Designing a minibinder for a Myroides Ig-like domain

A leucine on an exposed β-strand marks the centre of the binding site on our target, a bacterial Ig-like domain-containing protein from Myroides. The starting design is a 77-residue, mostly helical minibinder. All structures and outcomes here come from a computational model, so they are plausible predictions that have not been checked by experiment.

Target sequence: MKKYILVSALAFGGVLLTSCQSKESKAEQVEEKVETSNSEMTSKELADQVEFKAVKEVYAEAPDMLKVKMKNNSTYTLNMGTDYSIAVLKNEEWTDFDMTGTAFTLMLQIVPVDEEVSFEMSLFKDIFTYDKGTYRFTKTINGGEHSFQKSVEFTIE

Starting binder: QKPLIQISLDEFVEITEELFKENGYDNDEAALEFRRIKEKAGDKGDRSAVFSELFRVLEKYPELLKKLQAALNKIRR

Predicted starting complex, target first:
């Protein structure tokens, strides 16, 4: 079993060209115009039906809380925990914060079909220091049997 | 825009189990499975996966899911 699925990650960048391995069964050309045959939907397709955006993307100083909006354009009621990850962009790469020591309440968060909701996520400024730079907050979201991640970015200038 | 619906795991389980009982499903295999998953949530495991599993059981009963959402909507924010 080969473990360089990571090749897939940078092959998204341009290396896939040497792969003549045509196992085209991965992609399905089935039209999605019918009423929600959920058996054919992928997690990526569901993720594309969910909008996740920061209300404000540029700050002079790190806020205490990042205000966000999430819109559910899918056919599933979305659910998620309160937890999220934080990363900072350094040298063109995302560096994850060590979330050890942060505490998230054990709560279920729900976004009904067709709703747009707003909420806030703490920067944990009592634990983390925010210099000028670009930051990313990432949530794991579930709908039906699918799980996917959505992220928002903001800058401190 | 509406505030996000949030509820503790214990509260979610209590409301959902009452919905099963009130609608005649309290001895259904799904109600027992829901209870089993909740009891295993005491492990440190992936909390997102636990909520997802519980939600998938509930999704098999669209009427209950609608009632749950209505109940949660009353306590929204």
């Amino acid at each position: 079993m080969k473990k360089y699925i990571l090749v897939s990650a940078l092959a998204f960048g341009g290396v896939l060209l040497t792969s003549c391995q045509s196992k085209e069964s991965k992609a399905e050309q089935v039209e999605e115009k019918v009423e929600t045959s959920n058996s054919e939907m992928t997690s990526k397709e569901l993720a594309d039906q969910v909008e996740f955006k920061a209300v404000k993307e540029v700050y002079a100083e790190a806020p205490d809380m990042l205000k966000v909006k999430m819109k559910n354009n899918s056919t599933y009621t979305l659910n998620m925990g309160t937890d999220y990850s934080i990363a900072v962009l350094k040298n063109e790469e995302w560096t994850d914060f060590d979330m050890t020591g942060t505490a998230f309440t054990l709560m279920l968060q729900i976004v009904p079909v067709d709703e747009e909701v707003s909420f806030e996520m703490s920067l944990f400024k009592d634990i983390f220091t925010y210099d000028k730079g670009t930051y990313r907050f990432t949530k794991t979201i579930n709908g039906g049997e699918h799980s996917f991640q959505k992220s928002v970015e903001f800058t401190i200038e | 825009q509406k505030p996000l619906i949030q509820i503790s795991l214990d509260e979610f389980v209590e409301i959902t189990e009452e919905l099963f009982k009130e609608n005649g499903y309290d001895n259904d295999e799904a109600a027992l499975e829901f209870r089993r998953i909740k009891e295993k949530a005491g492990d440190k495991g992936d909390r997102s996966a636990v909520f997802s599993e519980l939600f998938r059981v509930l999704e098999k009963y669209p009427e209950l899911l609608k009632k749950l959402q209505a109940a949660l909507n009353k306590i929204r924010r």

That leucine is the target's Leu108. The binder's N-terminal segment pairs with the target through backbone hydrogen bonds to Leu106, Leu108, Ile110 and Ser118, while its Phe12, Phe51 and Phe55 gather around the Leu108 side chain. Every mutation below is in the binder, and each variant is built on the current lead and compared with it.

1. I5L changes a strand residue that shares a backbone hydrogen bond with the target's Ile110 and rests against Ile110 and Pro112. The mutation is predicted to improve binding, and this variant becomes the current lead. Leu5 keeps the same partners, and the binder's third helix actually loses contact with the target's Gly81 and Asn142, so the contacts do not explain the gain.

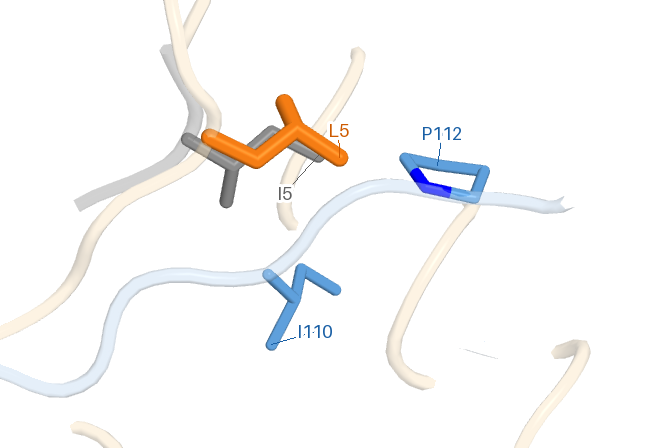
I5L beside the target's Ile110 and Pro112, with the old side chain in gray, the new one in orange and target residues in blue. Throughout, dashed lines are the polar contacts of just the one model drawn; a bond that most other predictions lack is treated as absent in the text.

2. In L4I+I7E+L9M+N23H, Leu4 starts against the target's Gln109, Val117 and Phe119, Ile7 against Leu108 and Leu9 against Leu106, while Asn23 has no lasting partner. Predicted affinity falls sharply, and the model cannot place the binder reliably. A charged glutamate beside the target's hydrophobic Leu108 is a plausible cause, though it is not tested alone.

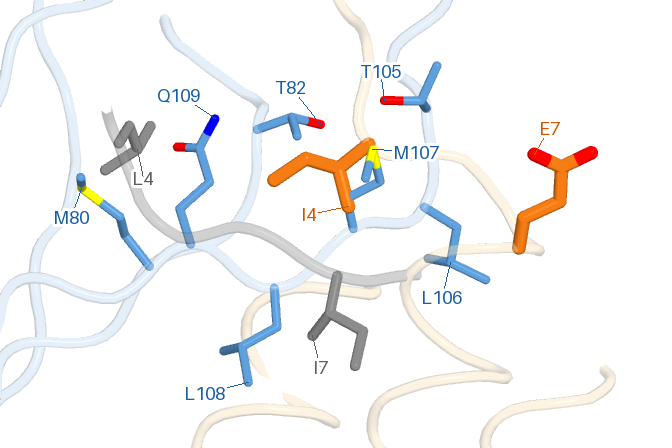
L4I and I7E, overlaid on the lead's pose, near the target's Leu106, Leu108 and Gln109.

3. I7M+Y25D+S52G+E59Q alters Ile7 at the target's Leu108, Ser52, which grazes Asn79 and Asn142, and Glu59, which hydrogen-bonds to the Gly144 backbone. Tyr25 is outside the interface. The variant ranks much lower. The binder moves, Met7 retains the old contacts, and Gln59 touches Gly144 without the bond. That loss may matter, as may placing flexible glycine in a helix.

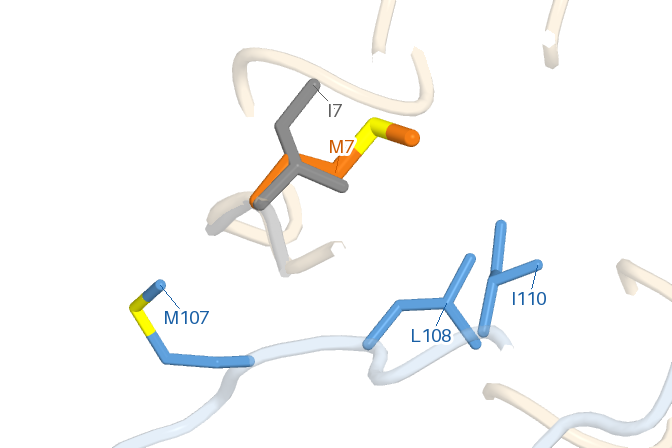
I7M with the target's Met107, Leu108 and Ile110.

4. L9A+F12M+A30V+E59L replaces Leu9, Phe12 and Glu59, which meet the target's Leu106, Leu108 and Gly144 respectively, along with the noncontacting Ala30. The combination is predicted to impair binding severely, and no dependable binding mode emerges. Removing an aromatic ring from Leu108 or a polar partner from Gly144 could be responsible.

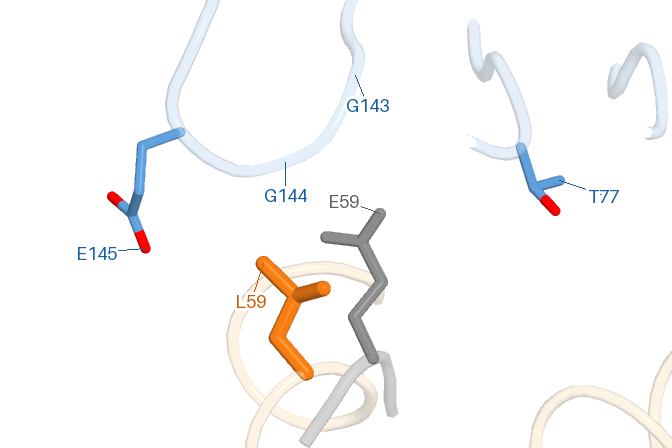
E59L, overlaid on the lead's pose, near the target's Thr77, Gly144 and Glu145.

5. D28I+R47V+E63F involves one interface residue, Arg47, which leans on the target's Leu106. Predicted affinity is essentially unchanged, and the lead stays. In a shifted pose, Val47 reaches the target's Gly81, Asp83, Phe104 and Leu106. These gains may be offset because the binder's Phe55 leaves Thr77 and Ile110, and its Asp46 approaches the like-charged Asp83.

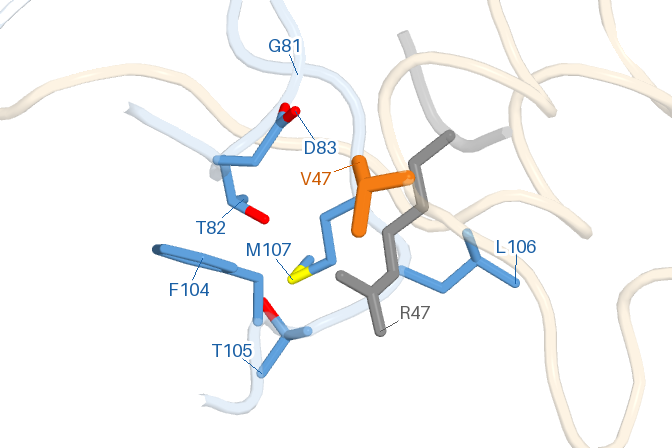
R47V among the target's Gly81, Asp83, Phe104 and Leu106.

6. K2L+F55V+E59D changes Lys2, which forms a salt bridge with the target's Glu115 and backbone bonds with Glu116 and Ser118. It also changes Phe55, which covers Thr77, Asn79, Leu108 and Ile110, and Glu59, the partner of Gly144. Predicted affinity drops steeply. The binder repositions: Leu2 loses the salt bridge and the Glu116 bond, Val55 reaches only Asn79 and Leu108, and Asp59 no longer bonds to Gly144. Any of these losses could contribute.

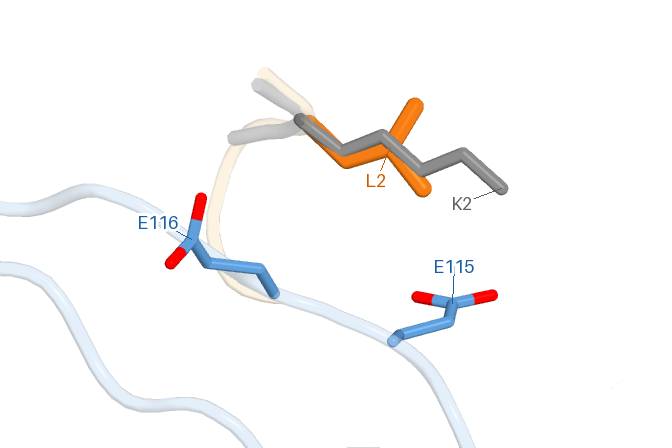
K2L beside the target's Glu115 and Glu116.

7. L4F+N23D+D28S enlarges Leu4, which lies against the target's Gln109, Val117 and Phe119 and bonds to the Ser118 backbone. The other positions make no regular contact. This variant ranks lower. Phe4 extends to the target's Met70, Met80 and Val111, but the pose changes and the Ser118 bond disappears. The ring probably gains its extra contact at the expense of backbone pairing.

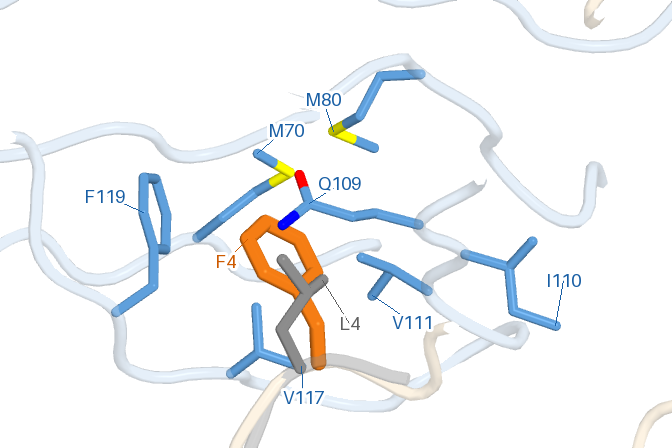
L4F with the target's Met70, Met80, Gln109, Val111, Val117 and Phe119.

8. K2Q+S52N+E59Y revisits Lys2 at the target's Glu115, Ser52 near Asn79 and Asn142, and Glu59 at Gly144. The set is predicted to impair binding. In an altered pose, Asn52 hydrogen-bonds to the target's Asn79, and Tyr59 to the Thr77 and Gly144 backbones. However, Gln2 forms no salt bridge and the binder's Leu9 side chain leaves Leu106. The new bonds apparently fail to compensate.

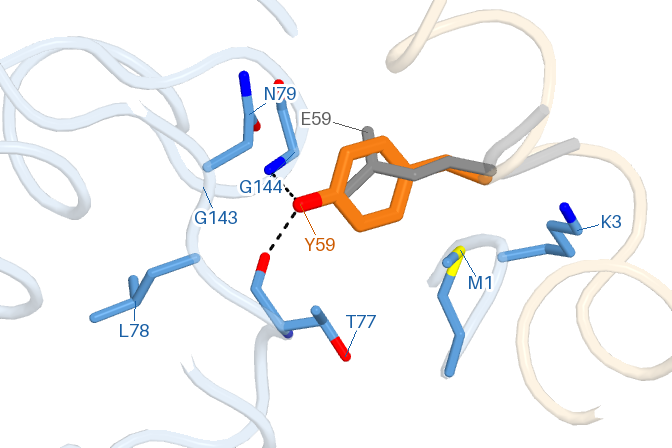
E59Y near the target's Thr77, Gly143 and Gly144.

9. S52T adds a methyl group to a serine that only brushes the target's Asn79 and Asn142. The ranking holds steady, and the mutation is not kept. Thr52 is just as loosely engaged, which suggests that this position contributes little directly.

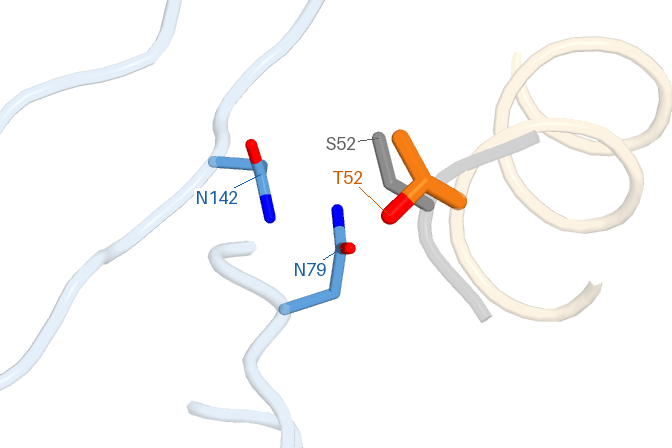
S52T beside the target's Asn79 and Asn142.

10. Q1G+L4I+Q69L changes Gln1, which skims the target's Lys69, Glu116 and Ser118, Leu4 in its niche by Phe119, and Gln69, which hydrogen-bonds to Thr77. Predicted affinity rises, and all three mutations enter the current lead. As the binder resettles, Ile4 adds the target's Val111 while preserving the Ser118 bond, and Leu69 lies against Thr77 and Pro112. Better nonpolar contact is a likely reason, but the credit cannot be divided.

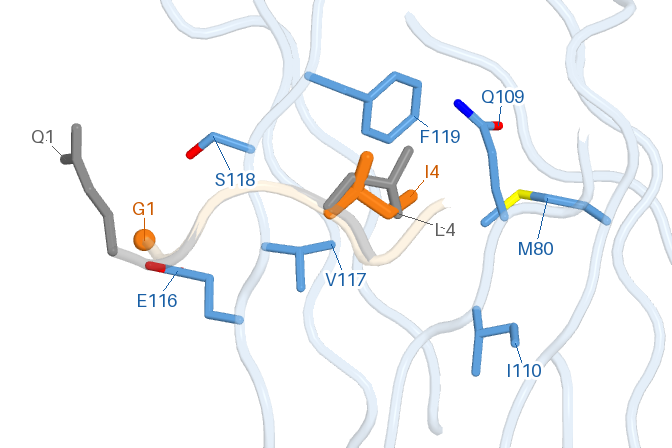
L4I and Q1G near the target's Gln109, Glu116, Val117, Ser118 and Phe119.

11. I7V+S8P+R47K modifies Ile7 at the target's Leu108, Ser8, which lightly touches Leu106 and Met107, and Arg47 at Leu106. The variant ranks level with the lead and is set aside. Val7 keeps its contacts, Pro8 settles against the target's Met107, and Lys47 leaves the interface. These small gains and losses may cancel.

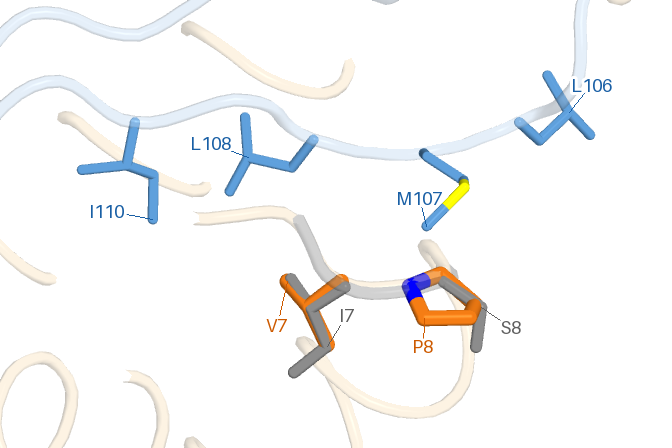
I7V and S8P along the target's Leu106, Met107, Leu108 and Ile110.

12. I4E+L5F+F55W replaces Ile4 by the target's Val111 and Phe119, Leu5 on Ile110 and Pro112, and Phe55 over Leu108 and its neighbours. The predicted loss of binding is large. Phe5 and Trp55 keep the same partners. Glu4 hydrogen-bonds to the target's Gln109 but gives up Val111 and the Ser118 bond. A charge in this mostly nonpolar niche is probably costly, although the larger rings may also fit poorly.

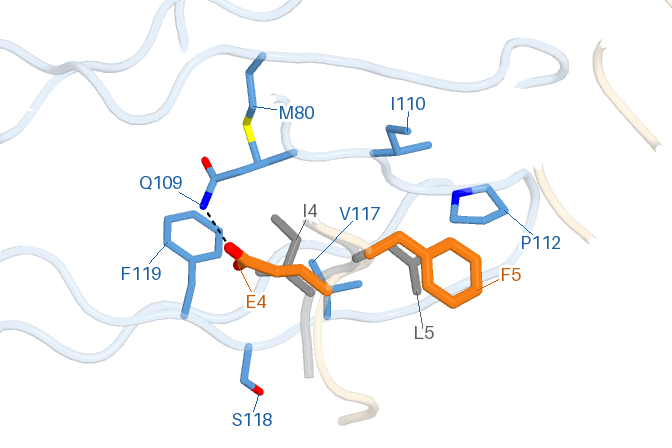
I4E and L5F near the target's Gln109, Ile110, Pro112 and Phe119.

13. R47K, on its own, swaps the basic residue resting on the target's Leu106. Predicted affinity scarcely moves, and the lead is retained. Lys47 touches Leu106 too, so arginine's guanidinium group appears dispensable.

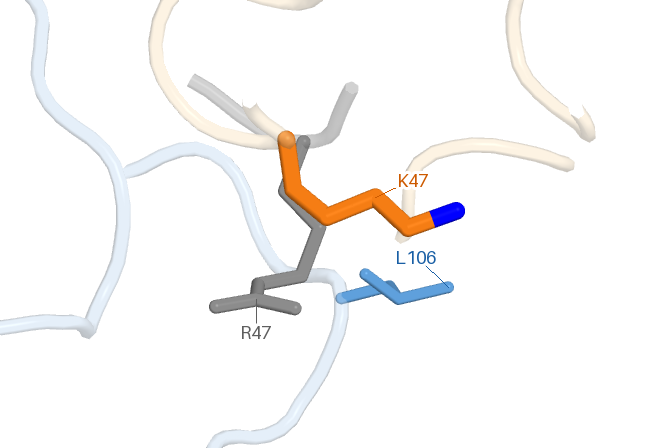
R47K beside the target's Leu106.

14. P3D+I7V+I75R alters Pro3, at the fringe of the target's Val117 and Ser118, Ile7 at Leu108, and the noncontacting Ile75. The ranking is again about equal, and nothing is carried forward. The contacts persist, suggesting that valine can stand in for isoleucine in the strand and that these peripheral positions tolerate charge.

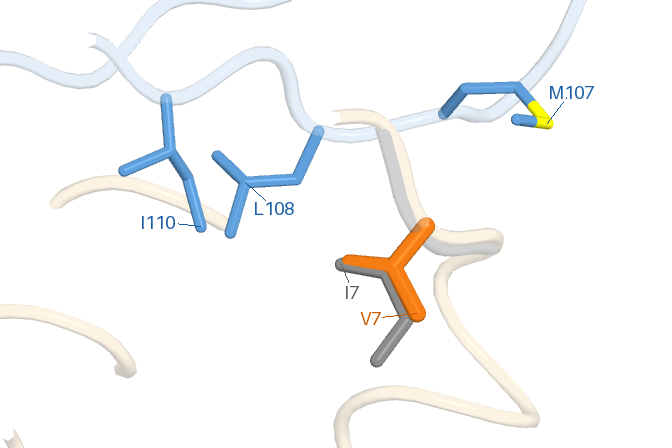
I7V with the target's Met107, Leu108 and Ile110.

15. F55M+L69I+L72F+R76D changes Phe55 over the target's Leu108, Leu69 on Thr77 and Pro112, Leu72 just within reach of Ile110, and Arg76, which forms a salt bridge with Glu115. The variant ranks far lower. Phe72 gains the target's Leu108 and Ile110, but Met55 loses Thr77 and Ile110, Ile69 loosens, and Asp76 abandons the salt bridge. Poorer hydrophobic coverage and the charge reversal may both contribute.

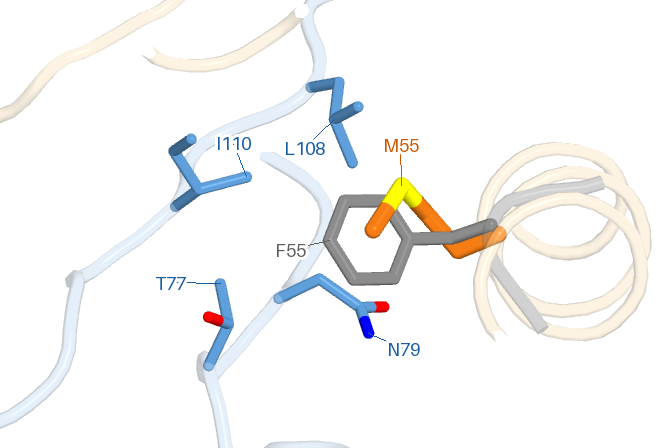
F55M with the target's Thr77, Asn79, Leu108 and Ile110.

16. S8P+L9S+R47K+F51M changes Ser8 near the target's Met107, Leu9 and Arg47 on Leu106, and Phe51 across Leu106, Met107 and Leu108. Together they are predicted to improve binding, and all are kept. The pose adjusts, with Pro8 against the target's Met107 and Ser9 adding a hydrogen bond to the Leu106 backbone, while Met51 and Lys47 largely withdraw. Since S8P and R47K made little difference in earlier variants, L9S or F51M is the likelier source, perhaps through that added bond.

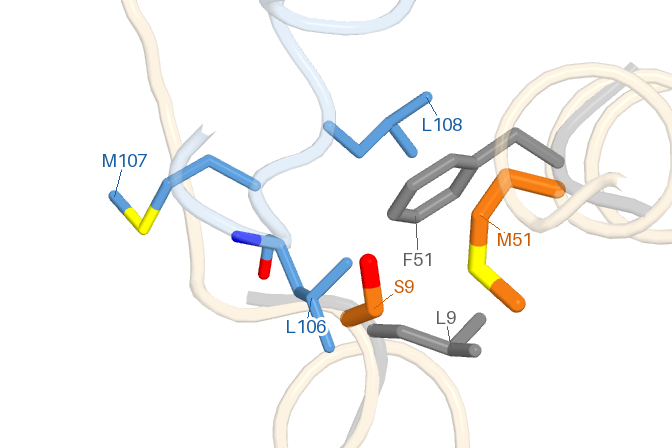
L9S and F51M beside the target's Leu106, Met107 and Leu108.

Variant 16 is the best design overall, carrying Q1G+L4I+I5L+S8P+L9S+R47K+F51M+Q69L. It ranks far above the starting binder, and its interface is predicted with confidence.

Final binder: GKPILQIPSDEFVEITEELFKENGYDNDEAALEFRRIKEKAGDKGDKSAVMSELFRVLEKYPELLKKLLAALNKIRR

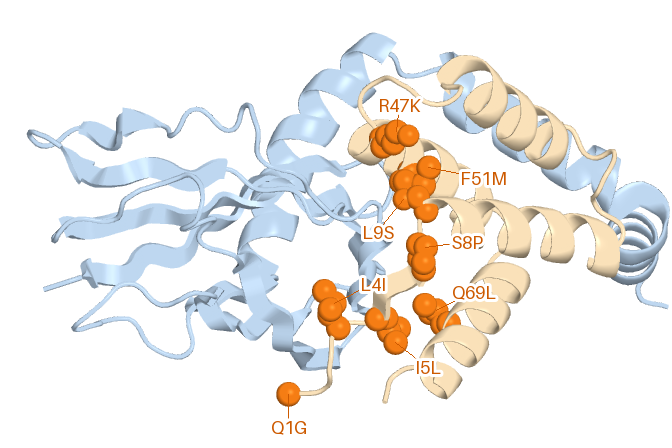
The final complex, with the target in pale blue, the binder in pale orange and the side chains that differ from the start as orange spheres.

For this target, the predictions favor intact backbone pairing: binder positions 2 and 4 with the target's Glu116 and Ser118, and positions 5, 7 and 9 with Ile110, Leu108 and Leu106. Along this stretch they favor branched aliphatic side chains, namely isoleucine at 4, leucine at 5, and isoleucine or valine at 7. Proline is accommodated at 8 and serine at 9.

The preferred designs also keep the binder's Phe12 and Phe55 on the target's Leu108, and its positively charged Lys2 and Arg76 beside Glu115. Leucine suits position 69, position 47 is permissive, and position 51 need not be aromatic.

The predictions argue against acidic residues at binder positions 4 and 7, a bulky ring at 4, and removing the charges that face the target's Glu115. Every variant replacing the binder's Phe55 or Glu59 also ranks lower. These warnings all come from combined mutations and remain inferences, but they suggest that extra contacts are seldom worth a lost backbone bond or salt bridge.